Refining a nanobody against a STAS/SEC14 domain protein

The target, a STAS/SEC14 domain-containing protein from Chloroherpeton thalassium: MNSKYLMSENNQPETRFNITPDEKHLYLQIRVFQPITNDLVIHLVRAIVQTSRSHKLQKQLLDLRGIKQLQKSYQLYDPIHHGLMNFRALFKFQIAIVVSPSETPPDFIQTIFVKNGMNIKLFEDEAEALTWLDINS

The starting nanobody: DVQLVESGGGVVQPGGSLRLSCVASGYPVSSFSMGWYRQAPGKEREKVAHIFITGSISYADSAKGRFTISRDESKNTVYLQMNSLRPEDTAAYYCRAFDSDKYKVYWGQGTLVTVSS

Computed backbone of the complex, before any changes:
Amino acid sequence: MNSKYLMSENNQPETRFNITPDEKHLYLQIRVFQPITNDLVIHLVRAIVQTSRSHKLQKQLLDLRGIKQLQKSYQLYDPIHHGLMNFRALFKFQIAIVVSPSETPPDFIQTIFVKNGMNIKLFEDEAEALTWLDINS
Amino acid sequence: DVQLVESGGGVVQPGGSLRLSCVASGYPVSSFSMGWYRQAPGKEREKVAHIFITGSISYADSAKGRFTISRDESKNTVYLQMNSLRPEDTAAYYCRAFDSDKYKVYWGQGTLVTVSS
Repeated sequence: MNSKYLMSENNQPETRFNITPDEKHLYLQIRVFQPITNDLVIHLVRAIVQTSRSHKLQKQLLDLRGIKQLQKSYQLYDPIHHGLMNFRALFKFQIAIVVSPSETPPDFIQTIFVKNGMNIKLFEDEAEALTWLDINS
Repeated sequence: DVQLVESGGGVVQPGGSLRLSCVASGYPVSSFSMGWYRQAPGKEREKVAHIFITGSISYADSAKGRFTISRDESKNTVYLQMNSLRPEDTAAYYCRAFDSDKYKVYWGQGTLVTVSS
């Protein structure tokens, strides 16, 4: 089943994020529109894993530029309790995260993901992120 | 140890021009997402312009059409050419570098621009 829209637990369209393969079927495009909370992360990781298996794609572009005040979003997320225990499936992926330039970058990405040895890197430019994913070759 | 040193600020009349320079040491400017921010008295620091590793450029609305960011890798320098200056452009201007490999932001000490008649 290849649906354009992901469904929530109550069979409602998911509105907090969107996951689609790119036109050439080389990577997943993931866009997040609401603050990072524990509940959002749980549902997002499950959706990423499911969609990645369905499309056989292990490269991902996670676009967080749609989140207002991303640093405040970090305060809603508990990285210690959710980072290592809930993200083992992500170890098989290469994930480029794109954020808008800000006075300070969101440090939960470094604390949870990069420092735990996941293949994840943060960028301020989408074209740079795609180059790191080796998509334009 | 990345260090950023701004220069080129000063006092100019409305309609005038200035070119700010940000000289980096420690690492090539082509390895960073580079940008200019400014802070007027009593206001929060705000984005002015960015030049990314790929060469892509982004401007704040207040800078579009008047300011130009550029990069000279041979001098390890990022520039902000400011034209058609207005009194509301008066601020301390700061150079910013983001290192995606070290996940770290570096700031310069700032250079003062004053636009007054």

The site spanned the target's Pro101 to Gln110 and a strand beginning around Lys121, followed by the acidic Glu124, Asp125 and Glu128. The nanobody met it mainly with CDR2 and CDR3. Numbering is sequential along each chain, not an antibody scheme. All structures and binding effects here are computed estimates that only experiments could confirm.

Once arginine replaced Ser33, histidines replaced Phe52 and Arg96, and threonine replaced Tyr103, the predicted interaction was severely undermined. No reliable pose emerged. Ser33 and Arg96 had both bonded to the target's Glu124, while the two aromatic residues had supplied broad packing, but blame could not be divided among the mutations.

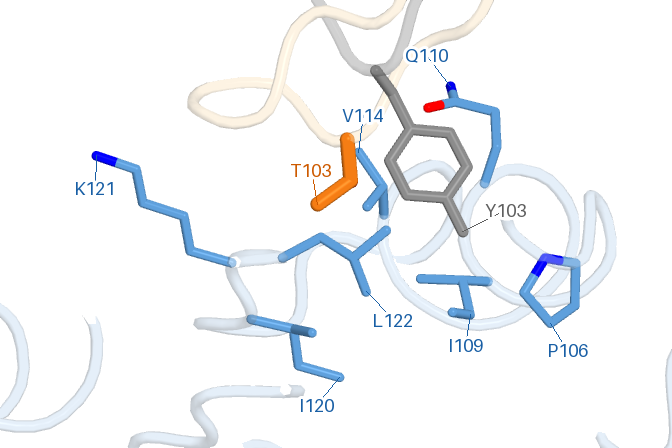
Threonine in place of Tyr103 near target Pro106, Ile109 and Leu122, with the old side chain gray, the new one orange and target residues blue. The close-ups each come from a single predicted structure, whose polar contacts are dashed; the text counts only contacts that most of the models share.

With phenylalanine in place of Val105 in CDR3, the nanobody was expected to bind less tightly. Valine had rested against the target's Pro105. The ring may have been too bulky there, though the complex could not be modelled confidently enough to tell.

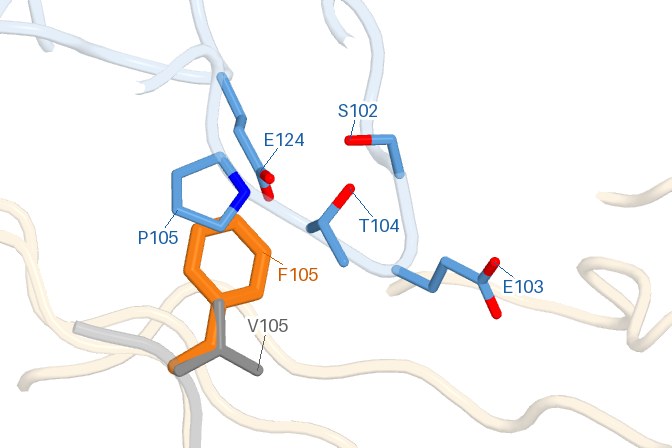
Phenylalanine in place of Val105, near target Thr104 and Pro105.

Tyrosine in place of Phe52, valine for Ile53, serine for Thr54 and lysine for Ser56, applied together to CDR2, yielded a tighter predicted binder. Tyr52 kept the ring's packing on the target's Pro101, Glu124 and Asp125, and Val53 still touched Glu128. Ser54 gave up threonine's packing but hydrogen-bonded to Asp125 through both backbone and side chain. Lys56 made no lasting contact, although its charge might suit this acidic patch. No single mutation could be credited, and all four entered the current lead.

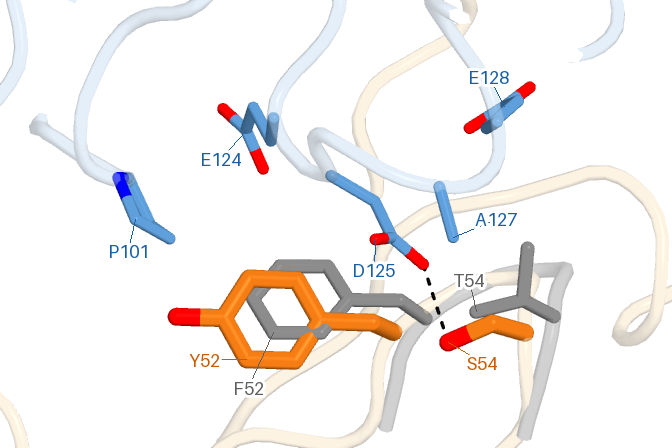
Tyrosine in place of Phe52 and serine in place of Thr54, near target Pro101, Glu124 and Asp125.

The candidate with glutamine in place of Tyr103 had a much higher computed affinity than the current lead. Tyrosine had lain across the target's Ile109, Gln110, Val114, Lys121 and Leu122, bonding to the backbone of Ile120. Glutamine covered less surface but hydrogen-bonded to the backbone of Leu122. Nearby, the binder's Phe98 gained contact with target Thr104, and its Ser100 with Phe123. The slimmer amide probably let CDR3 settle better along the strand. This became the current lead.

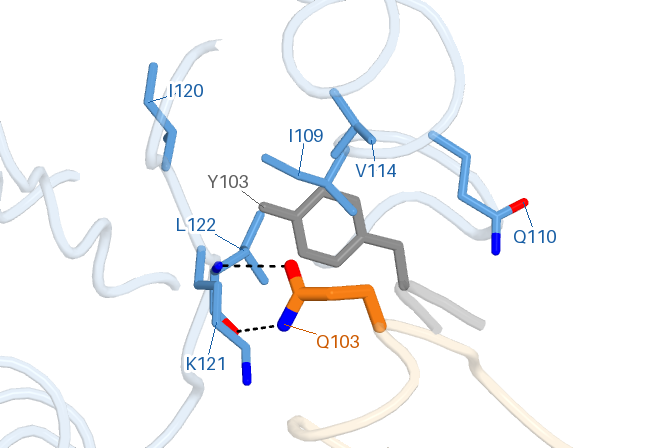
Glutamine in place of Tyr103, near target Ile109, Lys121 and Leu122.

Once glutamate stood in place of Asp101 in CDR3, the modelled interaction was about as strong as before. Both acids formed a salt bridge with the target's Lys121, whose flexibility presumably accommodated either length. The current lead kept aspartate.

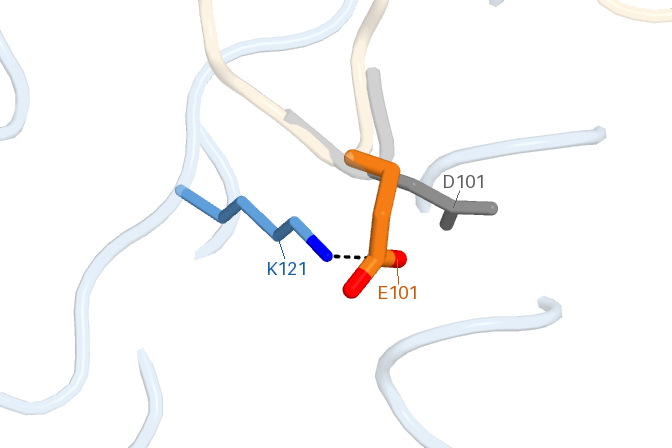
Glutamate in place of Asp101, beside target Lys121.

Following the introduction of asparagine in place of His50, proline for Val53, glycine for Ser100 and serine for Lys104, the nanobody was predicted to bind far less tightly. Asn50 and Pro53 maintained packing, and position 104 had little contact either way. The clearest loss was at Ser100, which had hydrogen-bonded to the target's Lys121 and Glu128 and rested on Phe123, whereas glycine only grazed Lys121. That was a plausible cause, though not an isolated one.

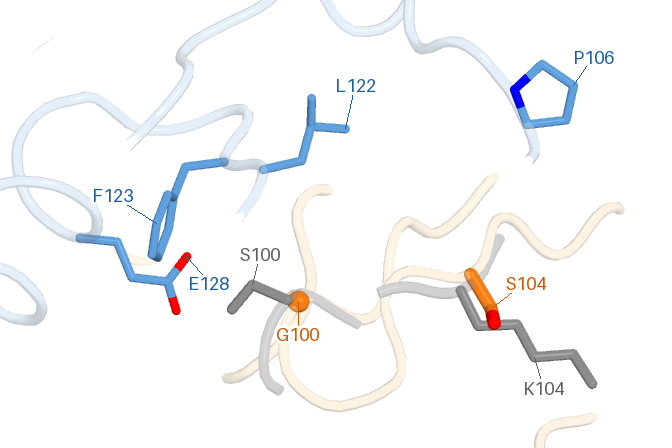
Glycine in place of Ser100 and serine in place of Lys104, with target Pro106, Phe123 and Glu128.

Leucine in place of Phe98 in CDR3 yielded a much looser binder in the prediction. The ring had spanned the target's Thr104, Leu122 and Glu124, but leucine reached only Glu124. Hydrophobicity alone was apparently insufficient without a broad, flat side chain.

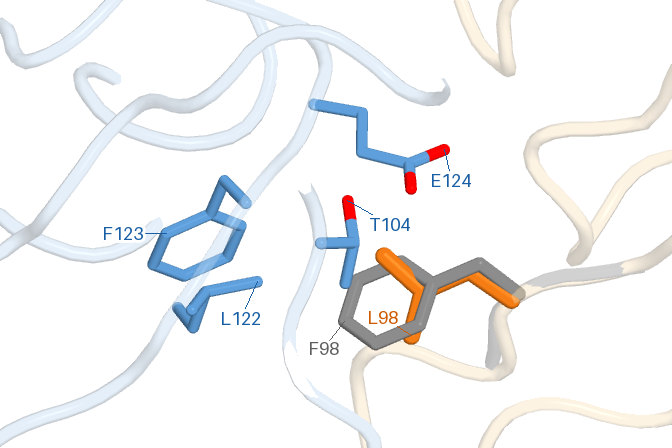
Leucine in place of Phe98, near target Thr104, Leu122 and Glu124.

With methionine in place of Ser33 in CDR1, the computed affinity was far below that of the current lead. Methionine added packing on the target's Pro101 but could not reproduce serine's hydrogen bond to Glu124. The binder's Arg96 also lost its hold on Pro101, and Ser54 lost a bond to Asp125. Despite some new contacts, the longer side chain seemed to disturb a polar network.

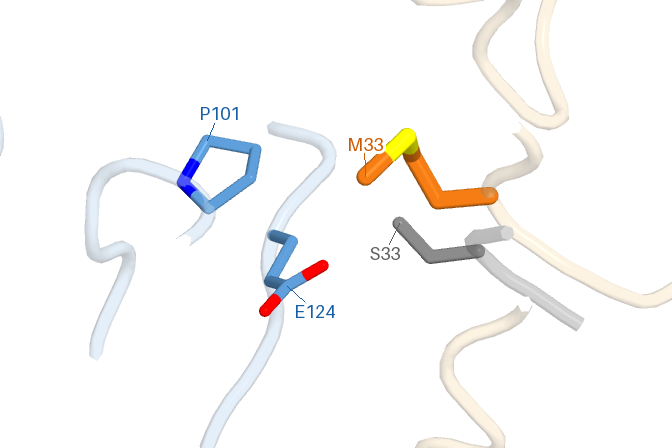
Methionine in place of Ser33, near target Pro101 and Glu124.

Once proline was put in place of Phe98, the predicted interaction was greatly weakened. No dependable pose remained. Like leucine, proline lacked the aromatic face that had covered the target's Thr104, Leu122 and Glu124, and it may also have distorted the loop.

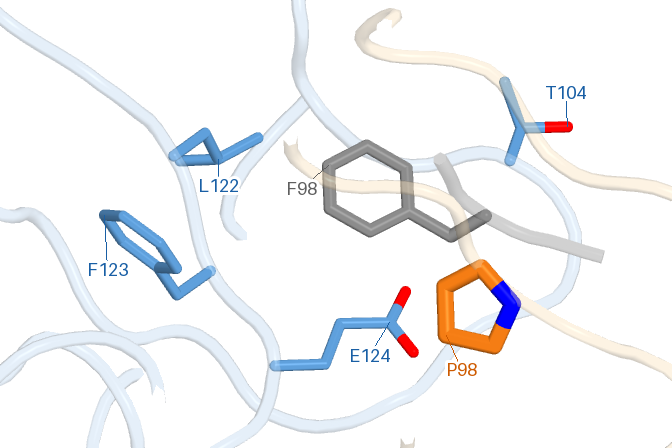
Proline in place of Phe98, near target Thr104, Leu122 and Glu124.

Given valine in place of Gln103, the nanobody was expected to bind less tightly. Valine left the target's Lys121 and Leu122 for Pro105, Asp107 and Gln110, and the hydrogen bond to the Leu122 backbone disappeared. A new salt bridge from framework Arg45 to target Glu103 did not compensate. Since neither valine nor tyrosine had made glutamine's bond, that link to the strand probably mattered.

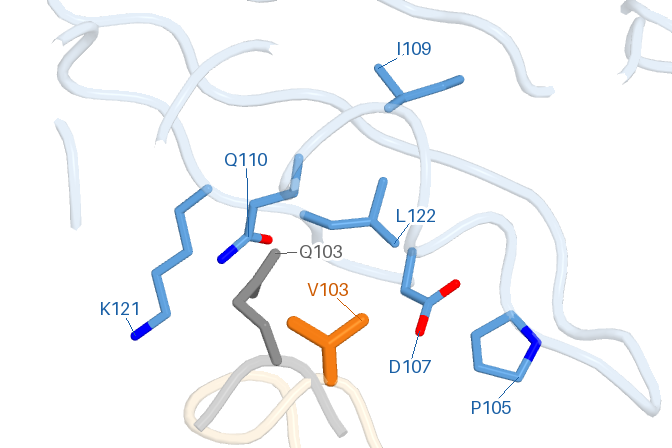
Valine in place of Gln103, with target Pro105, Asp107 and Leu122.

Tryptophan in place of Tyr52 yielded a predicted binder roughly equivalent to the current lead. It packed on the same target residues, Pro101, Glu124 and Asp125, and added a hydrogen bond to the Glu124 backbone. The extra bond brought no evident benefit, so tyrosine stayed.

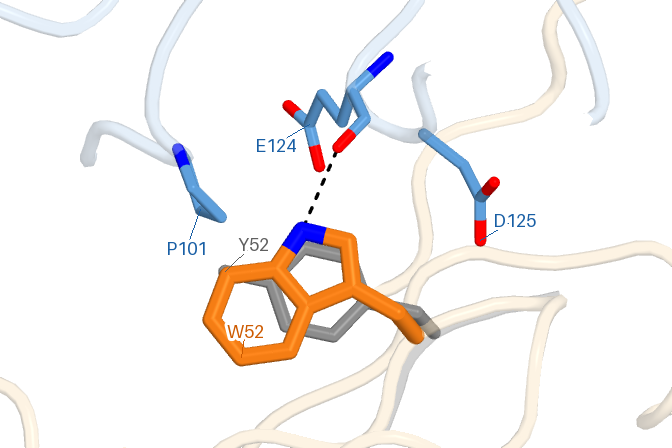
Tryptophan in place of Tyr52, near target Pro101, Glu124 and Asp125.

The candidate with isoleucine in place of Val53, leucine for Ser100, threonine for Lys102 and alanine for Val105 had a far lower computed affinity. It could not be placed reliably on the target. Leucine removed the hydroxyl of Ser100, which had bonded to target Glu128, but the other mutations may have contributed.

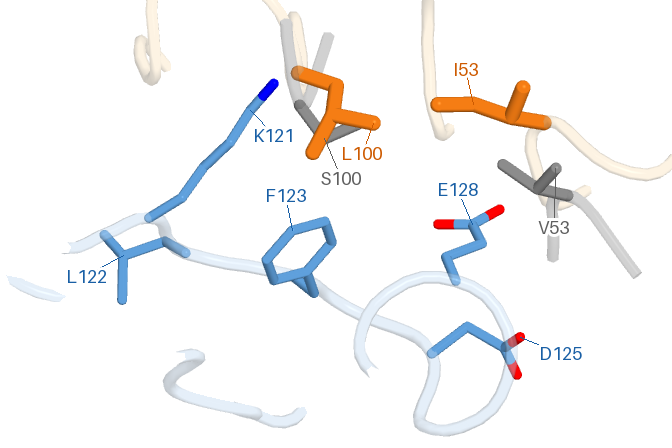
Leucine in place of Ser100 and isoleucine in place of Val53, near target Phe123, Asp125 and Glu128.

Once aspartate was in place of Arg96 in CDR3, the modelled interaction was badly undermined. Arginine had formed a salt bridge with the target's Glu124 while packing on Pro101 and bonding to its backbone. Aspartate, short and charged like Glu124, held no stable contact.

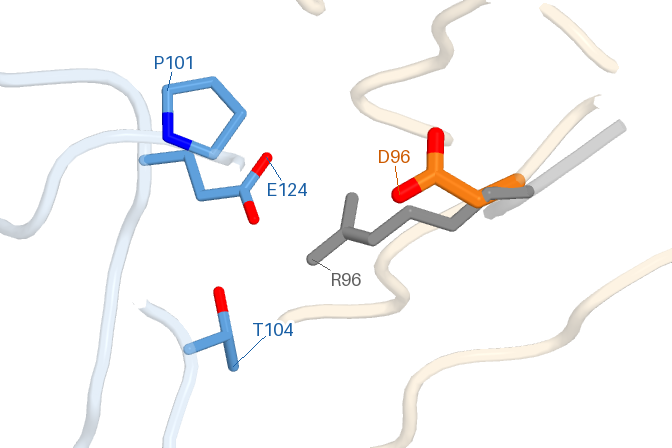
Aspartate in place of Arg96, near target Pro101 and Glu124.

With phenylalanine in place of Arg96, the nanobody was predicted to bind far less tightly. No trustworthy pose was found. A neutral ring served no better than an acid, suggesting that arginine's charge and hydrogen bonds were what the position needed.

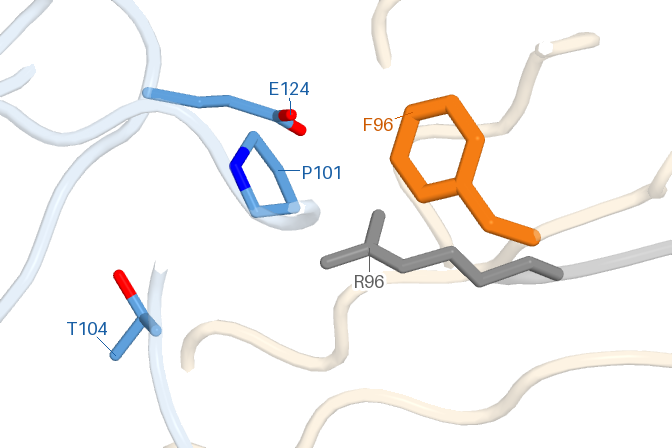
Phenylalanine in place of Arg96, near target Pro101 and Glu124.

Serine in place of Tyr52, proline for Ser100, phenylalanine for Asp101 and threonine for Val105, applied together, yielded a looser predicted binder. Ser52 bonded to the target's Asp125 but no longer covered Pro101 or Glu124. Pro100 kept only its packing on target Phe123, Phe101 traded the salt bridge with Lys121 for a backbone hydrogen bond, and Thr105 made no sustained contact. Any of these losses could have counted.

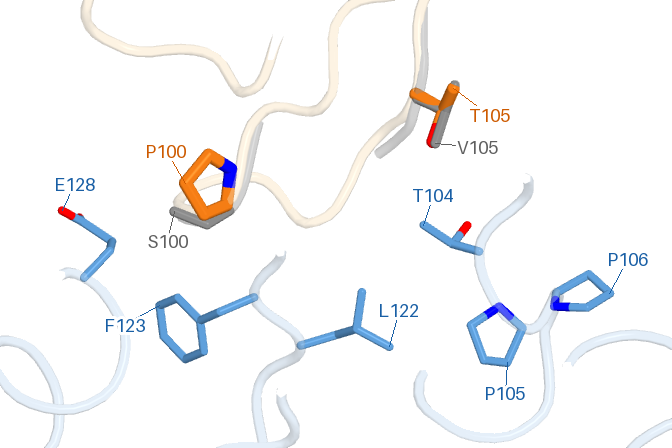
Proline in place of Ser100 and threonine in place of Val105, with target Pro105, Phe123 and Glu128.

For serine in place of Asp99 in CDR3, the computed affinity was higher than that of the current lead. Neither residue steadily touched the target, so contacts did not explain the gain. Removing a negative charge near an acidic surface may have helped, as might a change in loop shape. This candidate became the current lead.

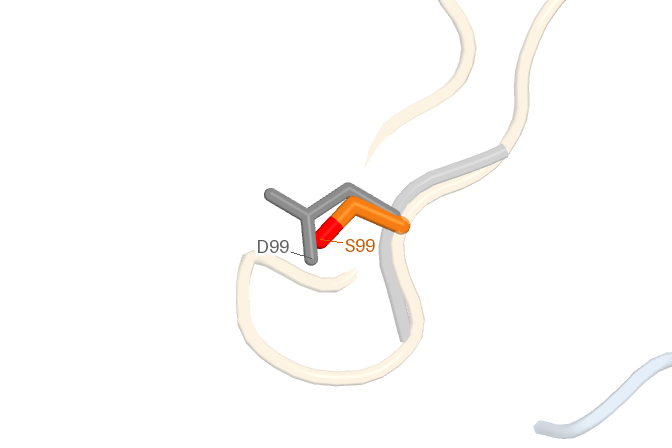
Serine in place of Asp99, with no target residue close enough to draw.

Once aspartate was put in place of Ser33, the predicted interaction was weakened. Where serine had hydrogen-bonded to the target's Glu124, aspartate brought a like charge close to both Glu124 and Glu128. Ser100 also lost its bond to Glu128. Repulsion probably outweighed a new salt bridge between the binder's Lys56 and target Asp125.

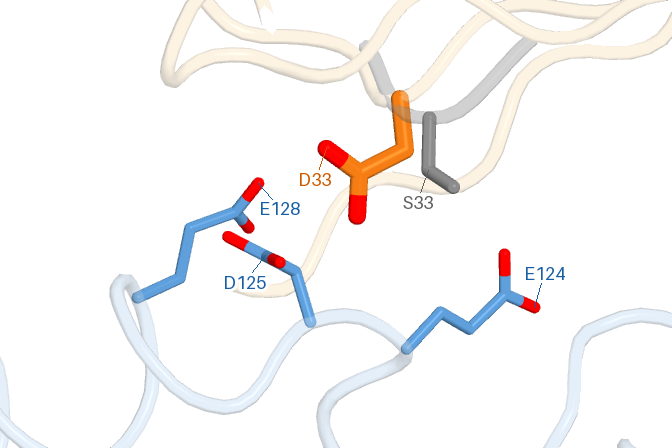
Aspartate in place of Ser33, near target Glu124, Asp125 and Glu128.

With leucine in place of Ser33, histidine for Arg96, valine for Phe98 and glutamate for Ser100, the nanobody was expected to bind far less tightly. No convincing pose survived. Three residues that had contacted the target's Glu124 changed at once, and an acid replaced a partner of Glu128, so no single cause could be assigned.

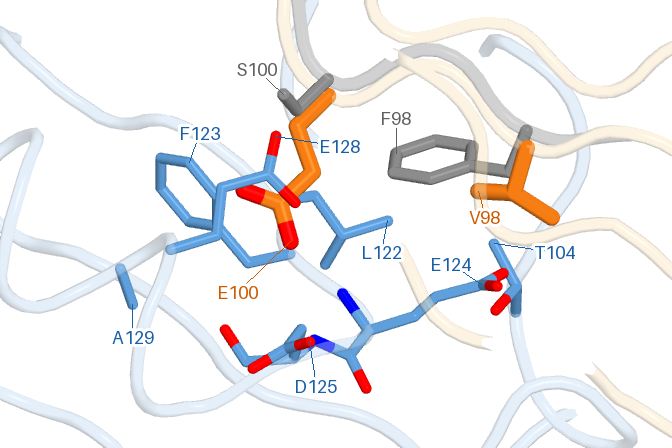
Valine in place of Phe98 and glutamate in place of Ser100, laid onto the earlier design's pose near target Leu122, Glu124 and Glu128.

The best design carried Tyr52, Val53, Ser54, Lys56, Ser99 and Gln103. It had a confidently modelled interface and was predicted to bind much more tightly than the starting nanobody.

Its sequence: DVQLVESGGGVVQPGGSLRLSCVASGYPVSSFSMGWYRQAPGKEREKVAHIYVSGKISYADSAKGRFTISRDESKNTVYLQMNSLRPEDTAAYYCRAFSSDKQKVYWGQGTLVTVSS

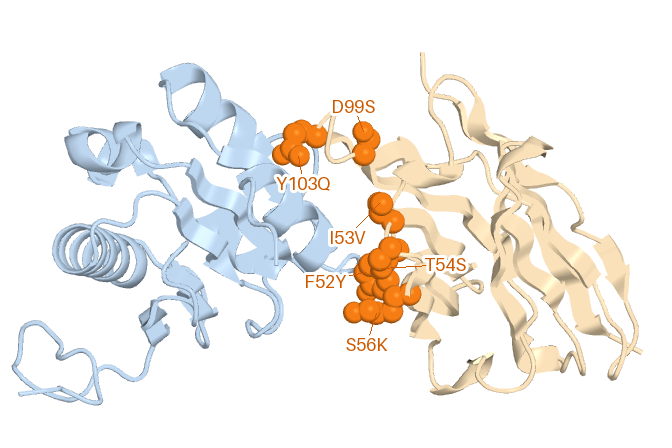
The whole final complex, with the target pale blue, the nanobody pale orange and side chains that differ from the start as orange spheres.

For this target, the predictions favored an interface centered on its Glu124, met by a small hydroxyl at binder position 33, arginine at 96 and an aromatic ring at 98. Along the target's strand, they favored glutamine at 103 bonding to the Leu122 backbone, and accepted either acid at 101 opposite Lys121. In CDR2, tyrosine or tryptophan at 52 covered target Pro101. Serines at 54 and 100, bonding to Asp125 and Glu128, also appeared suitable, though neither was tested alone. The predictions disfavored acids at 33, 96 and 99, a long hydrophobic side chain at 33, loss of the charge at 96 or the ring at 98, and a bulky ring at 105.